# Mutations in a nanobody directed at Gluconobacter RidA

The nanobody covers a patch of the Gluconobacter enamine deaminase RidA made up of a surface loop, the start of a helix and part of a nearby strand. The patch offers exposed backbone along with both hydrophobic and charged side chains. All structures and binding effects here are computed, so they are plausible estimates and not measurements.

Target sequence: MFRRFGTVLCLTASVSAGLGGAAAQSVQRYSDPKDDFPISTAVRVPAGSETVYVSGLGPASDIGSGATTAVQTRSALDQIAAALGHFGMTLRDIVQMHVYLVADPRLGHMDFDGMMQAYRDRFRSGFPARTVIEVPHLGNPHWLVEIDVTAARDGRAVDHGSGFSDNQKE

Starting nanobody: QVQLVESGGGLVQAGGSLRLSCAASGSISGIDTMGWYRQAPGKERELVAAIRGIEGITYYADSVKGRFTISRDNAKNTVYLQMNSLKPEDTAVYYCAAWDFLIFKSYWGQGTQVTVSS

A model of the two together, with the target as the first chain:
């Protein structure tokens, strides 16, 4: 599982041009293996990774103001995916996520379960570090959710600007 | 664990009144929202009224505004729903629920039938 991690970049030469003879530098995600909740406890992003910060996004403007928290969360994640696509990244590259919820008028409190339904539909493995909080208001009064993320990808992928690096598929 | 004990449902004629009550007990320190939700046959469960926080902020479905009043007795950890001017369309099973903000969990009562006859 983590056998591919553990190679240390070692610069022992006097070198001509600071060549890092680096083994794979990869994003590492840690969770207690007994915990099946779909978040990482921590994510380590090594030096040399490409990093993208995505501003907070809510549902797309064509989502009606009566839409549920689940529908709005799904739309917000789709907009984040589109933003990451500009850099050849996907939701699987997200390393940190903040979810801000407003009370859902159908419940009188945040719809955590509705948000989780949309989240689980989009995150099946390789989970971000994540925080969820309820706030009194968001900048758009129709939003029940706003999400910001940080994404990073393996330094091996950066050599060609493609979305994935992979010595082993899947 | 949180236990919710509901009472006050029954059969009433249109235009009549009922008062529901729900007492919470157990591990209630994280409970900040209590309320009433209803489900008529073939429909999804919907909010009727909720009361939230120390200040007692209230939420009502549009269909019950002006007819129903939620209130709370903090000393008894009990919420009440006063239902006035009842209509046949208010017929449903009414569920008490409590939201625990510390663990993000809802607790539900067994439900009580309210039947409004014309």
């Amino acid at each position: 599982m983590f056998r591919r991690f553990g190679t240390v970049l070692c610069l022992t030469a006097s070198v001509s041009a600071g060549l890092g003879g680096a083994a794979a530098q990869s994003v590492q995600r840690y969770s207690d293996p007994k915990d099946d909740f779909p978040i990482s406890t921590a994510v380590r992003v090594p030096a040399g990774s490409e990093t993208v910060y995505v501003s907070g996004l809510g549902p797309a403007s064509d989502i009606g103001s009566g839409a549920t928290t689940a529908v709005q969360t799904r739309s917000a994640l789709d907009q984040i995916a589109a933003a990451l696509g500009h850099f050849g990244m996907t939701l699987r590259d997200i390393v940190q996520m903040h979810v801000y919820l407003v009370a859902d008028p159908r419940l009188g409190h945040m719809d955590f379960d509705g948000m989780m339904q949309a989240y689980r539909d989009r995150f099946r493995s390789g989970f971000p570090a994540r925080t969820v909080i309820e706030v009194p208001h968001l900048g758009n009064p129709h939003w029940l959710v706003e999400i910001d993320v940080t994404a990073a990808r393996d330094g091996r992928a950066v050599d060609h600007g493609s979305g994935f690096s992979d010595n082993q598929k899947e | 664990q949180v236990q919710l004990v509901e009472s006050g449902g029954g059969l009433v004629q249109a235009g009549g009144s009922l008062r529901l009550s729900c007492a919470a007990s157990g591990s209630i320190s994280g409970i900040d929202t209590m309320g009433w939700y209803r489900q008529a046959p073939g429909k999804e469960r919907e909010l009727v009224a909720a009361i939230r926080g120390i200040e007692g902020i209230t939420y009502y479905a549009d269909s019950v505004k002006g007819r129903f009043t939620i209130s709370r007795d903090n000393a008894k950890n009990t919420v009440y729903l006063q239902m006035n001017s009842l209509k046949p369309e208010d017929t449903a099973v009414y569920y008490c629920a409590a939201w625990d903000f510390l663990i993000f969990k809802s607790y539900w009562g067994q439900g009580t039938q309210v039947t409004v006859s014309s």

Residues are numbered sequentially along each chain, not by an antibody scheme. At the start, the binder's framework residues Tyr37 and Leu47 lie against target Leu107, while its CDR loops reach target Gly108, His109, Met110, Phe112 and Glu134. Each variant is built on, and compared with, the best design so far, called the working design.

## Ala50Val

Binder Ala50, in CDR2, only grazes target Leu107. With valine in its place, the nanobody is predicted to bind more tightly, and the mutation is kept.

Val50 lightly touches target Leu107 and Gly108. Elsewhere, binder Arg52 gains a hydrogen bond to the Gly108 backbone, and binder Thr33 loosens against target His109. The slightly larger hydrophobic side chain may settle the target loop against CDR2.

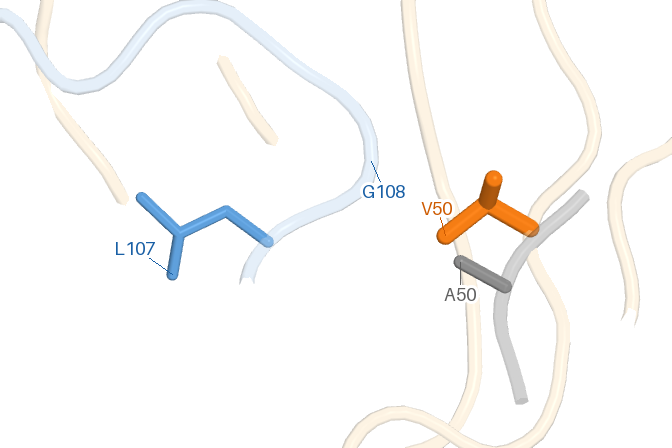
Ala50Val beside target Leu107 and Gly108, with the old side chain in gray, the new one in orange and target residues in blue. Only one of the repeated predictions is pictured each time, with dashes for its possible hydrogen bonds; the text counts only contacts that most of the models share.

## Trp99Ser and Phe104Trp

Both residues belong to CDR3: Trp99 rests against target His109, Met110 and Phe112, and Phe104 against the last two. Predicted binding is sharply reduced when both are replaced.

The variant has no reliable placement on the target. Serine gives up a broad aromatic surface and tryptophan may crowd position 104, but the two effects cannot be separated.

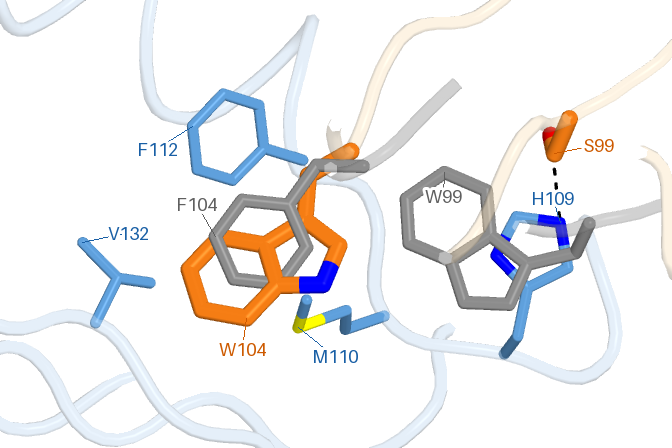
Trp99Ser and Phe104Trp with target His109, Met110, Phe112 and Val132.

## Thr33Leu and Arg52Tyr

Thr33, in CDR1, brushes target Gly108 and His109. Arg52, in CDR2, hydrogen-bonds to the Gly108 backbone, leans on His109 and forms a salt bridge with target Glu134. The pair of mutations is predicted to destabilize the complex greatly.

No dependable binding mode emerges. Tyrosine cannot supply a positive charge for Glu134, which is a likely cause, although leucine may also contribute.

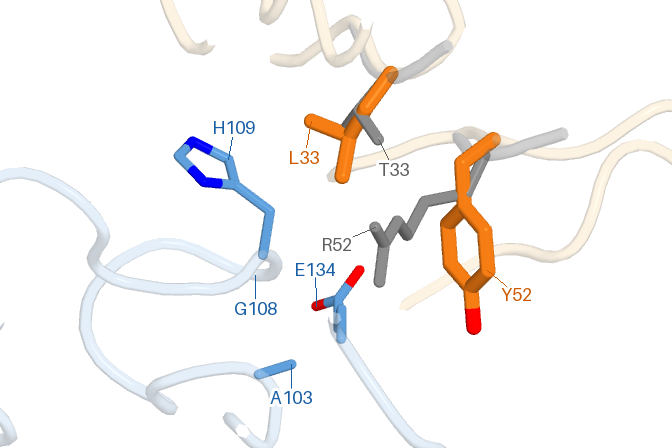
Thr33Leu and Arg52Tyr, overlaid on the earlier pose, with target Gly108, His109 and Glu134.

## Ser106Gly

Binder Ser106, in CDR3, makes only marginal contact with target His109. The glycine variant is expected to be a much weaker binder.

Its position on the target is uncertain, and so small a contact does not explain the loss. Serine may help to maintain the shape of CDR3.

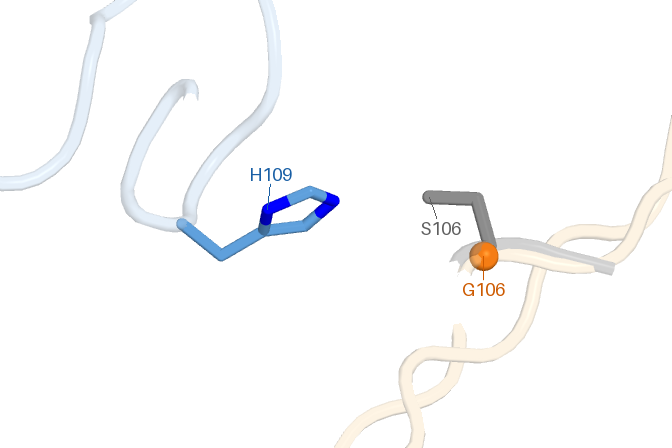
Ser106Gly, overlaid on the earlier pose, near target His109.

## Trp99Tyr and Phe104Ile

These mutations alter the two CDR3 rings that cover target Met110 and Phe112, with Trp99 also meeting His109. The variant is predicted to bind far more weakly.

It finds no well-defined pose. Both new side chains can still make hydrophobic contacts, so the size and flat shape of one or both original rings probably matter.

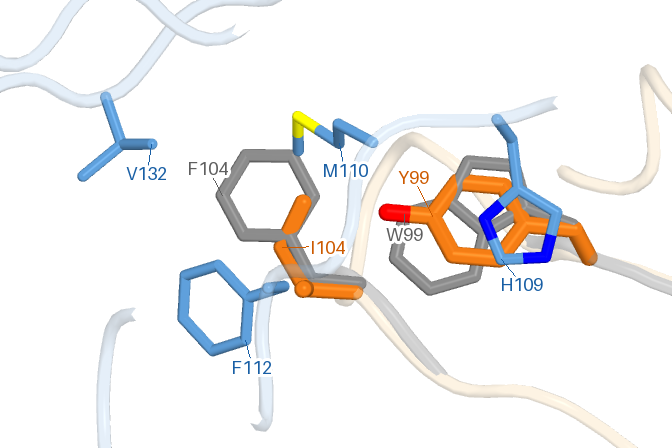
Trp99Tyr and Phe104Ile, overlaid on the earlier pose, with target His109, Met110, Phe112 and Val132.

## Val50Glu

Binder Val50 sits at the edge of target Leu107 and Gly108. Glutamate here is predicted to destabilize the complex severely.

The binding geometry is no longer clear. A position that accepts alanine and valine probably offers little room or compensation for a longer, charged side chain.

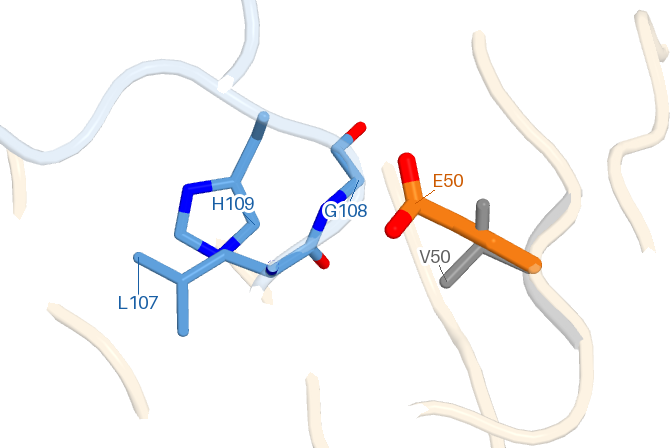
Val50Glu, overlaid on the earlier pose, beside target Leu107, Gly108 and His109.

## Thr33Gln and Phe104Tyr

Binder Thr33 skims target Gly108 and His109, while binder Phe104 lies against target Met110 and Phe112. Predicted binding is improved, and both mutations join the working design.

Gln33 fits closely against Gly108 and His109 and hydrogen-bonds to the backbone of target Leu107. Tyr104 retains the contacts of phenylalanine, reaches target Val132 and hydrogen-bonds to its backbone, presumably through the added hydroxyl. Each side chain appears to extend a polar group to the target's main chain, but their separate contributions are unknown.

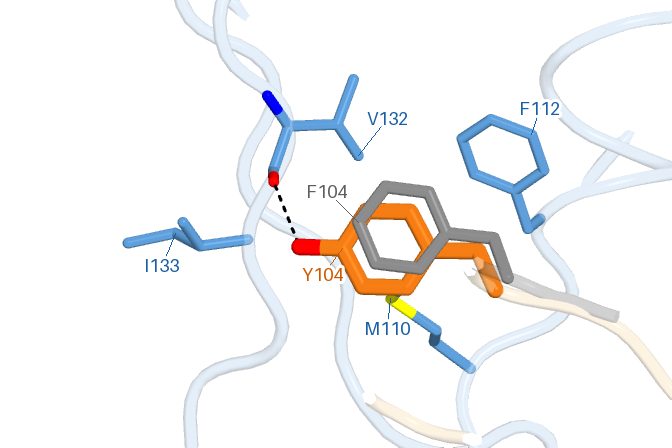
Phe104Tyr with target Met110, Phe112, Val132 and Ile133.

## Gln33Asn and Arg52Val

Gln33 and Arg52 hydrogen-bond to the backbone of target Leu107 and Gly108, respectively. Both touch His109, and Arg52 also pairs with Glu134. With the two replaced, the nanobody is expected to be a far weaker binder.

It cannot be placed reliably. Asparagine may be too short to reach the backbone and valine cannot form a salt bridge, so either could be responsible.

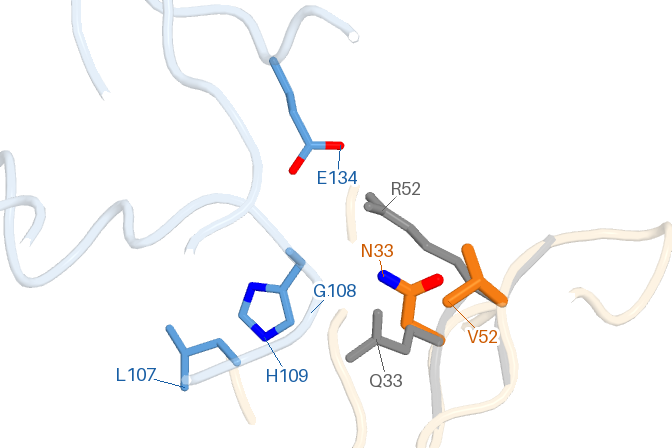
Gln33Asn and Arg52Val, overlaid on the earlier pose, with target Leu107, Gly108, His109 and Glu134.

## Arg52Ile and Tyr104Trp

Binder Arg52 links target Gly108, His109 and Glu134, while binder Tyr104 spans target Met110, Phe112 and Val132. Predicted binding is greatly reduced.

The model settles on no trustworthy arrangement. Isoleucine removes the charge and tryptophan exchanges the hydroxyl-bearing ring for a bulkier one, probably disturbing both links to the target strand.

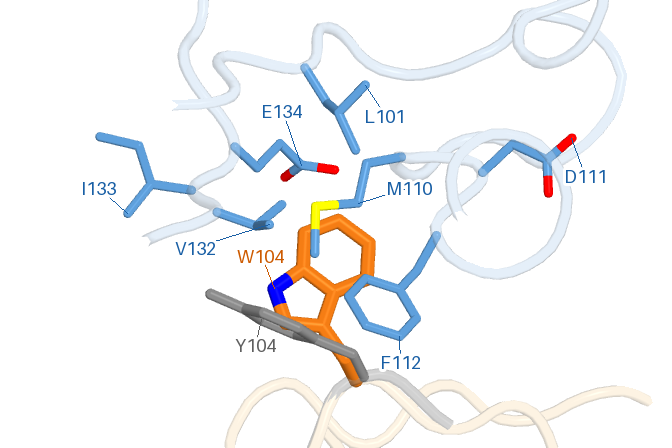
Tyr104Trp, overlaid on the earlier pose, among target residues including Met110, Phe112, Val132 and Glu134.

## Arg52Lys and Tyr104Asn

Here the mutations replace the arginine paired with target Glu134 and the tyrosine bonded to target Val132. This variant is predicted to bind much more weakly.

Its pose is unresolved. Lysine keeps the charge but lacks arginine's flat, multi-donor tip, and asparagine has no ring to cover target Met110 and Phe112. Because both change together, the result does not show whether lysine alone would serve.

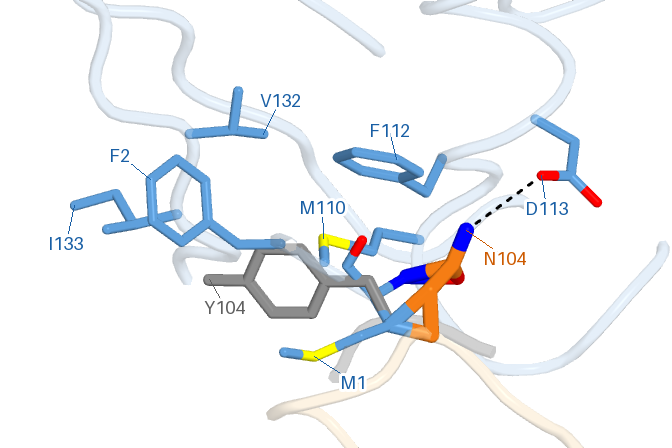
Tyr104Asn among target residues including Met110, Phe112, Val132 and Ile133.

## Trp99Ile

In the working design, binder Trp99 lies against target His109 and Met110. Isoleucine alone is predicted to cause a large destabilization of the complex.

No convincing interface remains. This variant isolates position 99 and suggests that hydrophobicity is not enough without the broad indole ring, in line with the earlier serine and tyrosine variants.

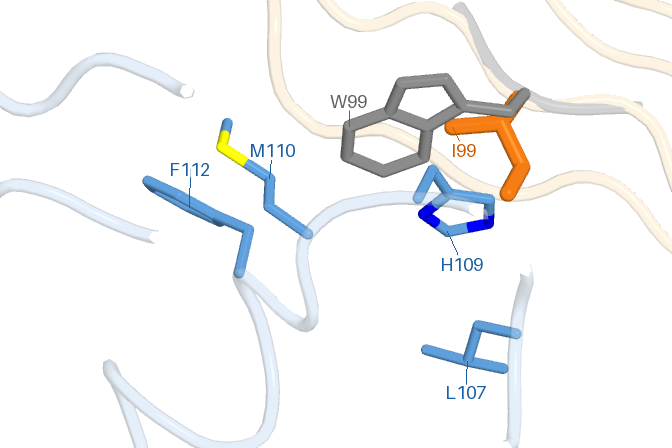
Trp99Ile, overlaid on the earlier pose, with target Leu107, His109, Met110 and Phe112.

## Ser106His

Histidine replaces the CDR3 serine that just reaches target His109. The result is expected to be a much weaker binder.

The complex is poorly defined, and the contacts again give little explanation. Since both glycine and histidine fare badly, serine may suit the local structure through its small size and hydroxyl group.

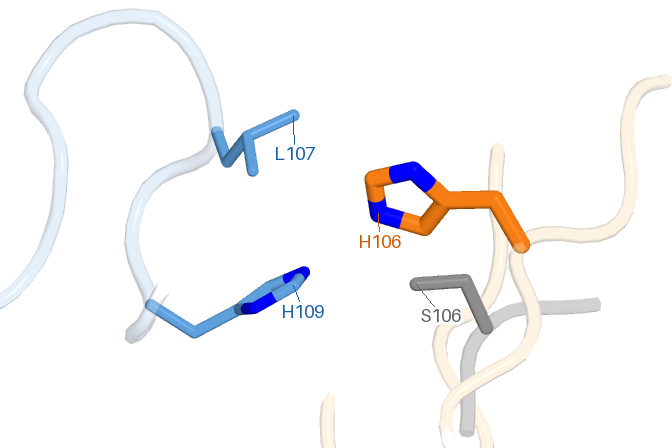
Ser106His near target Leu107 and His109.

## Tyr104Gly and Ser106Val

Binder Tyr104 covers target Met110, Phe112 and Val132, whereas binder Ser106 has only a glancing contact with target His109. Predicted binding is steeply reduced.

The variant adopts no credible pose. Glycine removes the ring and its hydroxyl, but position 106 is sensitive on its own, so either mutation could account for the loss.

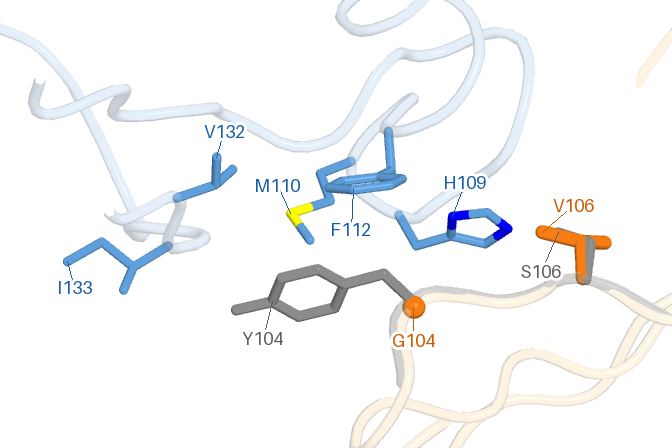
Tyr104Gly and Ser106Val, overlaid on the earlier pose, with target His109, Met110, Phe112, Val132 and Ile133.

## Ser29Phe and Tyr59Ile

Neither Ser29 in CDR1 nor Tyr59 in CDR2 has a persistent target contact in the working design, although Tyr59 initially rested on target Gly108. Together the mutations are predicted to stabilize the complex, and both are carried forward.

Phe29 makes no consistent contact, and Ile59 only brushes Gly108. These contacts do not explain the gain, which may arise indirectly from the shape of the binder's loops and cannot be assigned to either mutation.

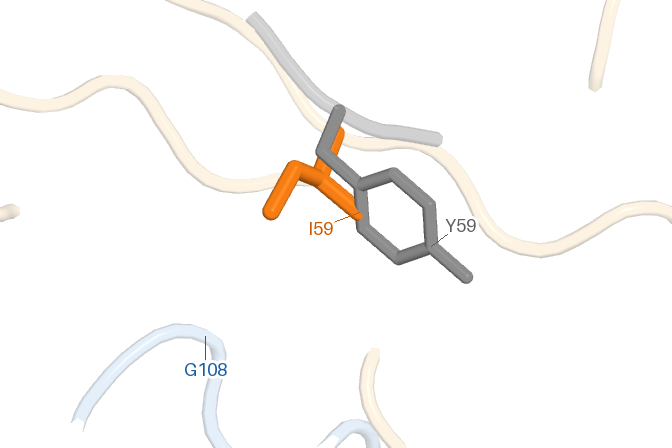
Tyr59Ile beside target Gly108.

## Gln33His and Tyr104Val

Binder Gln33 bonds to the backbone of target Leu107 and meets Gly108 and His109. Binder Tyr104 bonds to the backbone of target Val132 and meets Met110 and Phe112. The doubly mutated nanobody is predicted to bind far more weakly.

Its placement is unreliable. Histidine may not reproduce the reach of glutamine, and valine has neither ring nor hydroxyl, so one or both interactions are probably lost.

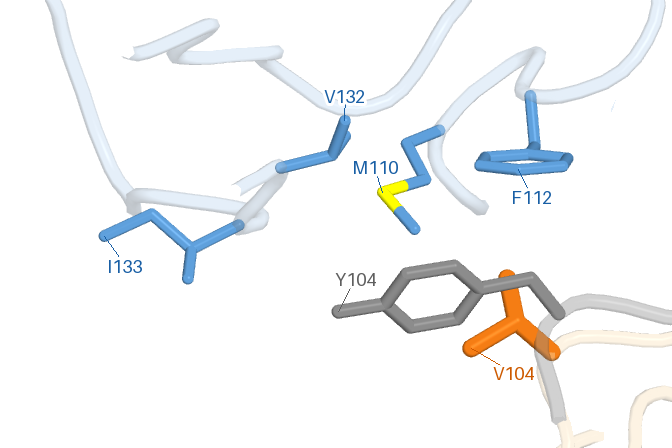
Tyr104Val, overlaid on the earlier pose, with target Met110, Phe112, Val132 and Ile133.

## The final design and the preferences of the target

The best design carries Ser29Phe, Thr33Gln, Ala50Val, Tyr59Ile and Phe104Tyr. It is predicted to bind much more tightly than the starting nanobody, and its interface is modelled with confidence.

Final nanobody: QVQLVESGGGLVQAGGSLRLSCAASGSIFGIDQMGWYRQAPGKERELVAVIRGIEGITIYADSVKGRFTISRDNAKNTVYLQMNSLKPEDTAVYYCAAWDFLIYKSYWGQGTQVTVSS

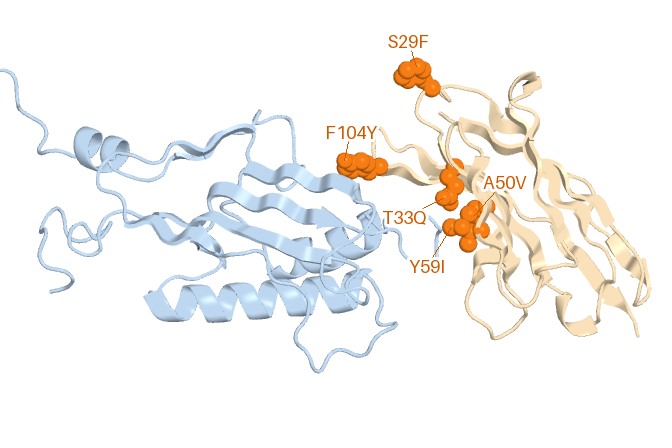
The final complex, with the target in pale blue, the binder in pale orange and side chains that differ from the start as orange spheres.

The predictions favor a binder that hydrogen-bonds to the target's exposed backbone and covers the neighboring side chains. On the target loop, binder Gln33 and Tyr37 bond to Leu107, and binder Leu47 lies against Arg106 and Leu107. Binder Arg52 combines a bond to target Gly108 with a salt bridge to Glu134. Over target His109, Met110 and Phe112, the predictions favor two aromatic residues: tryptophan at binder position 99 and, at 104, a six-membered ring, with tyrosine also able to bond to target Val132.

Around this core, they favor a small hydrophobic residue, valine, at binder position 50, serine at 106, and the pair Phe29 and Ile59 for reasons that remain unclear. They disfavor glutamate at 50, a smaller side chain at 99, and glycine or histidine at 106. Replacing Arg52, or putting anything tested other than phenylalanine or tyrosine at 104, also accompanies large predicted losses, although those mutations appear only in combination with others.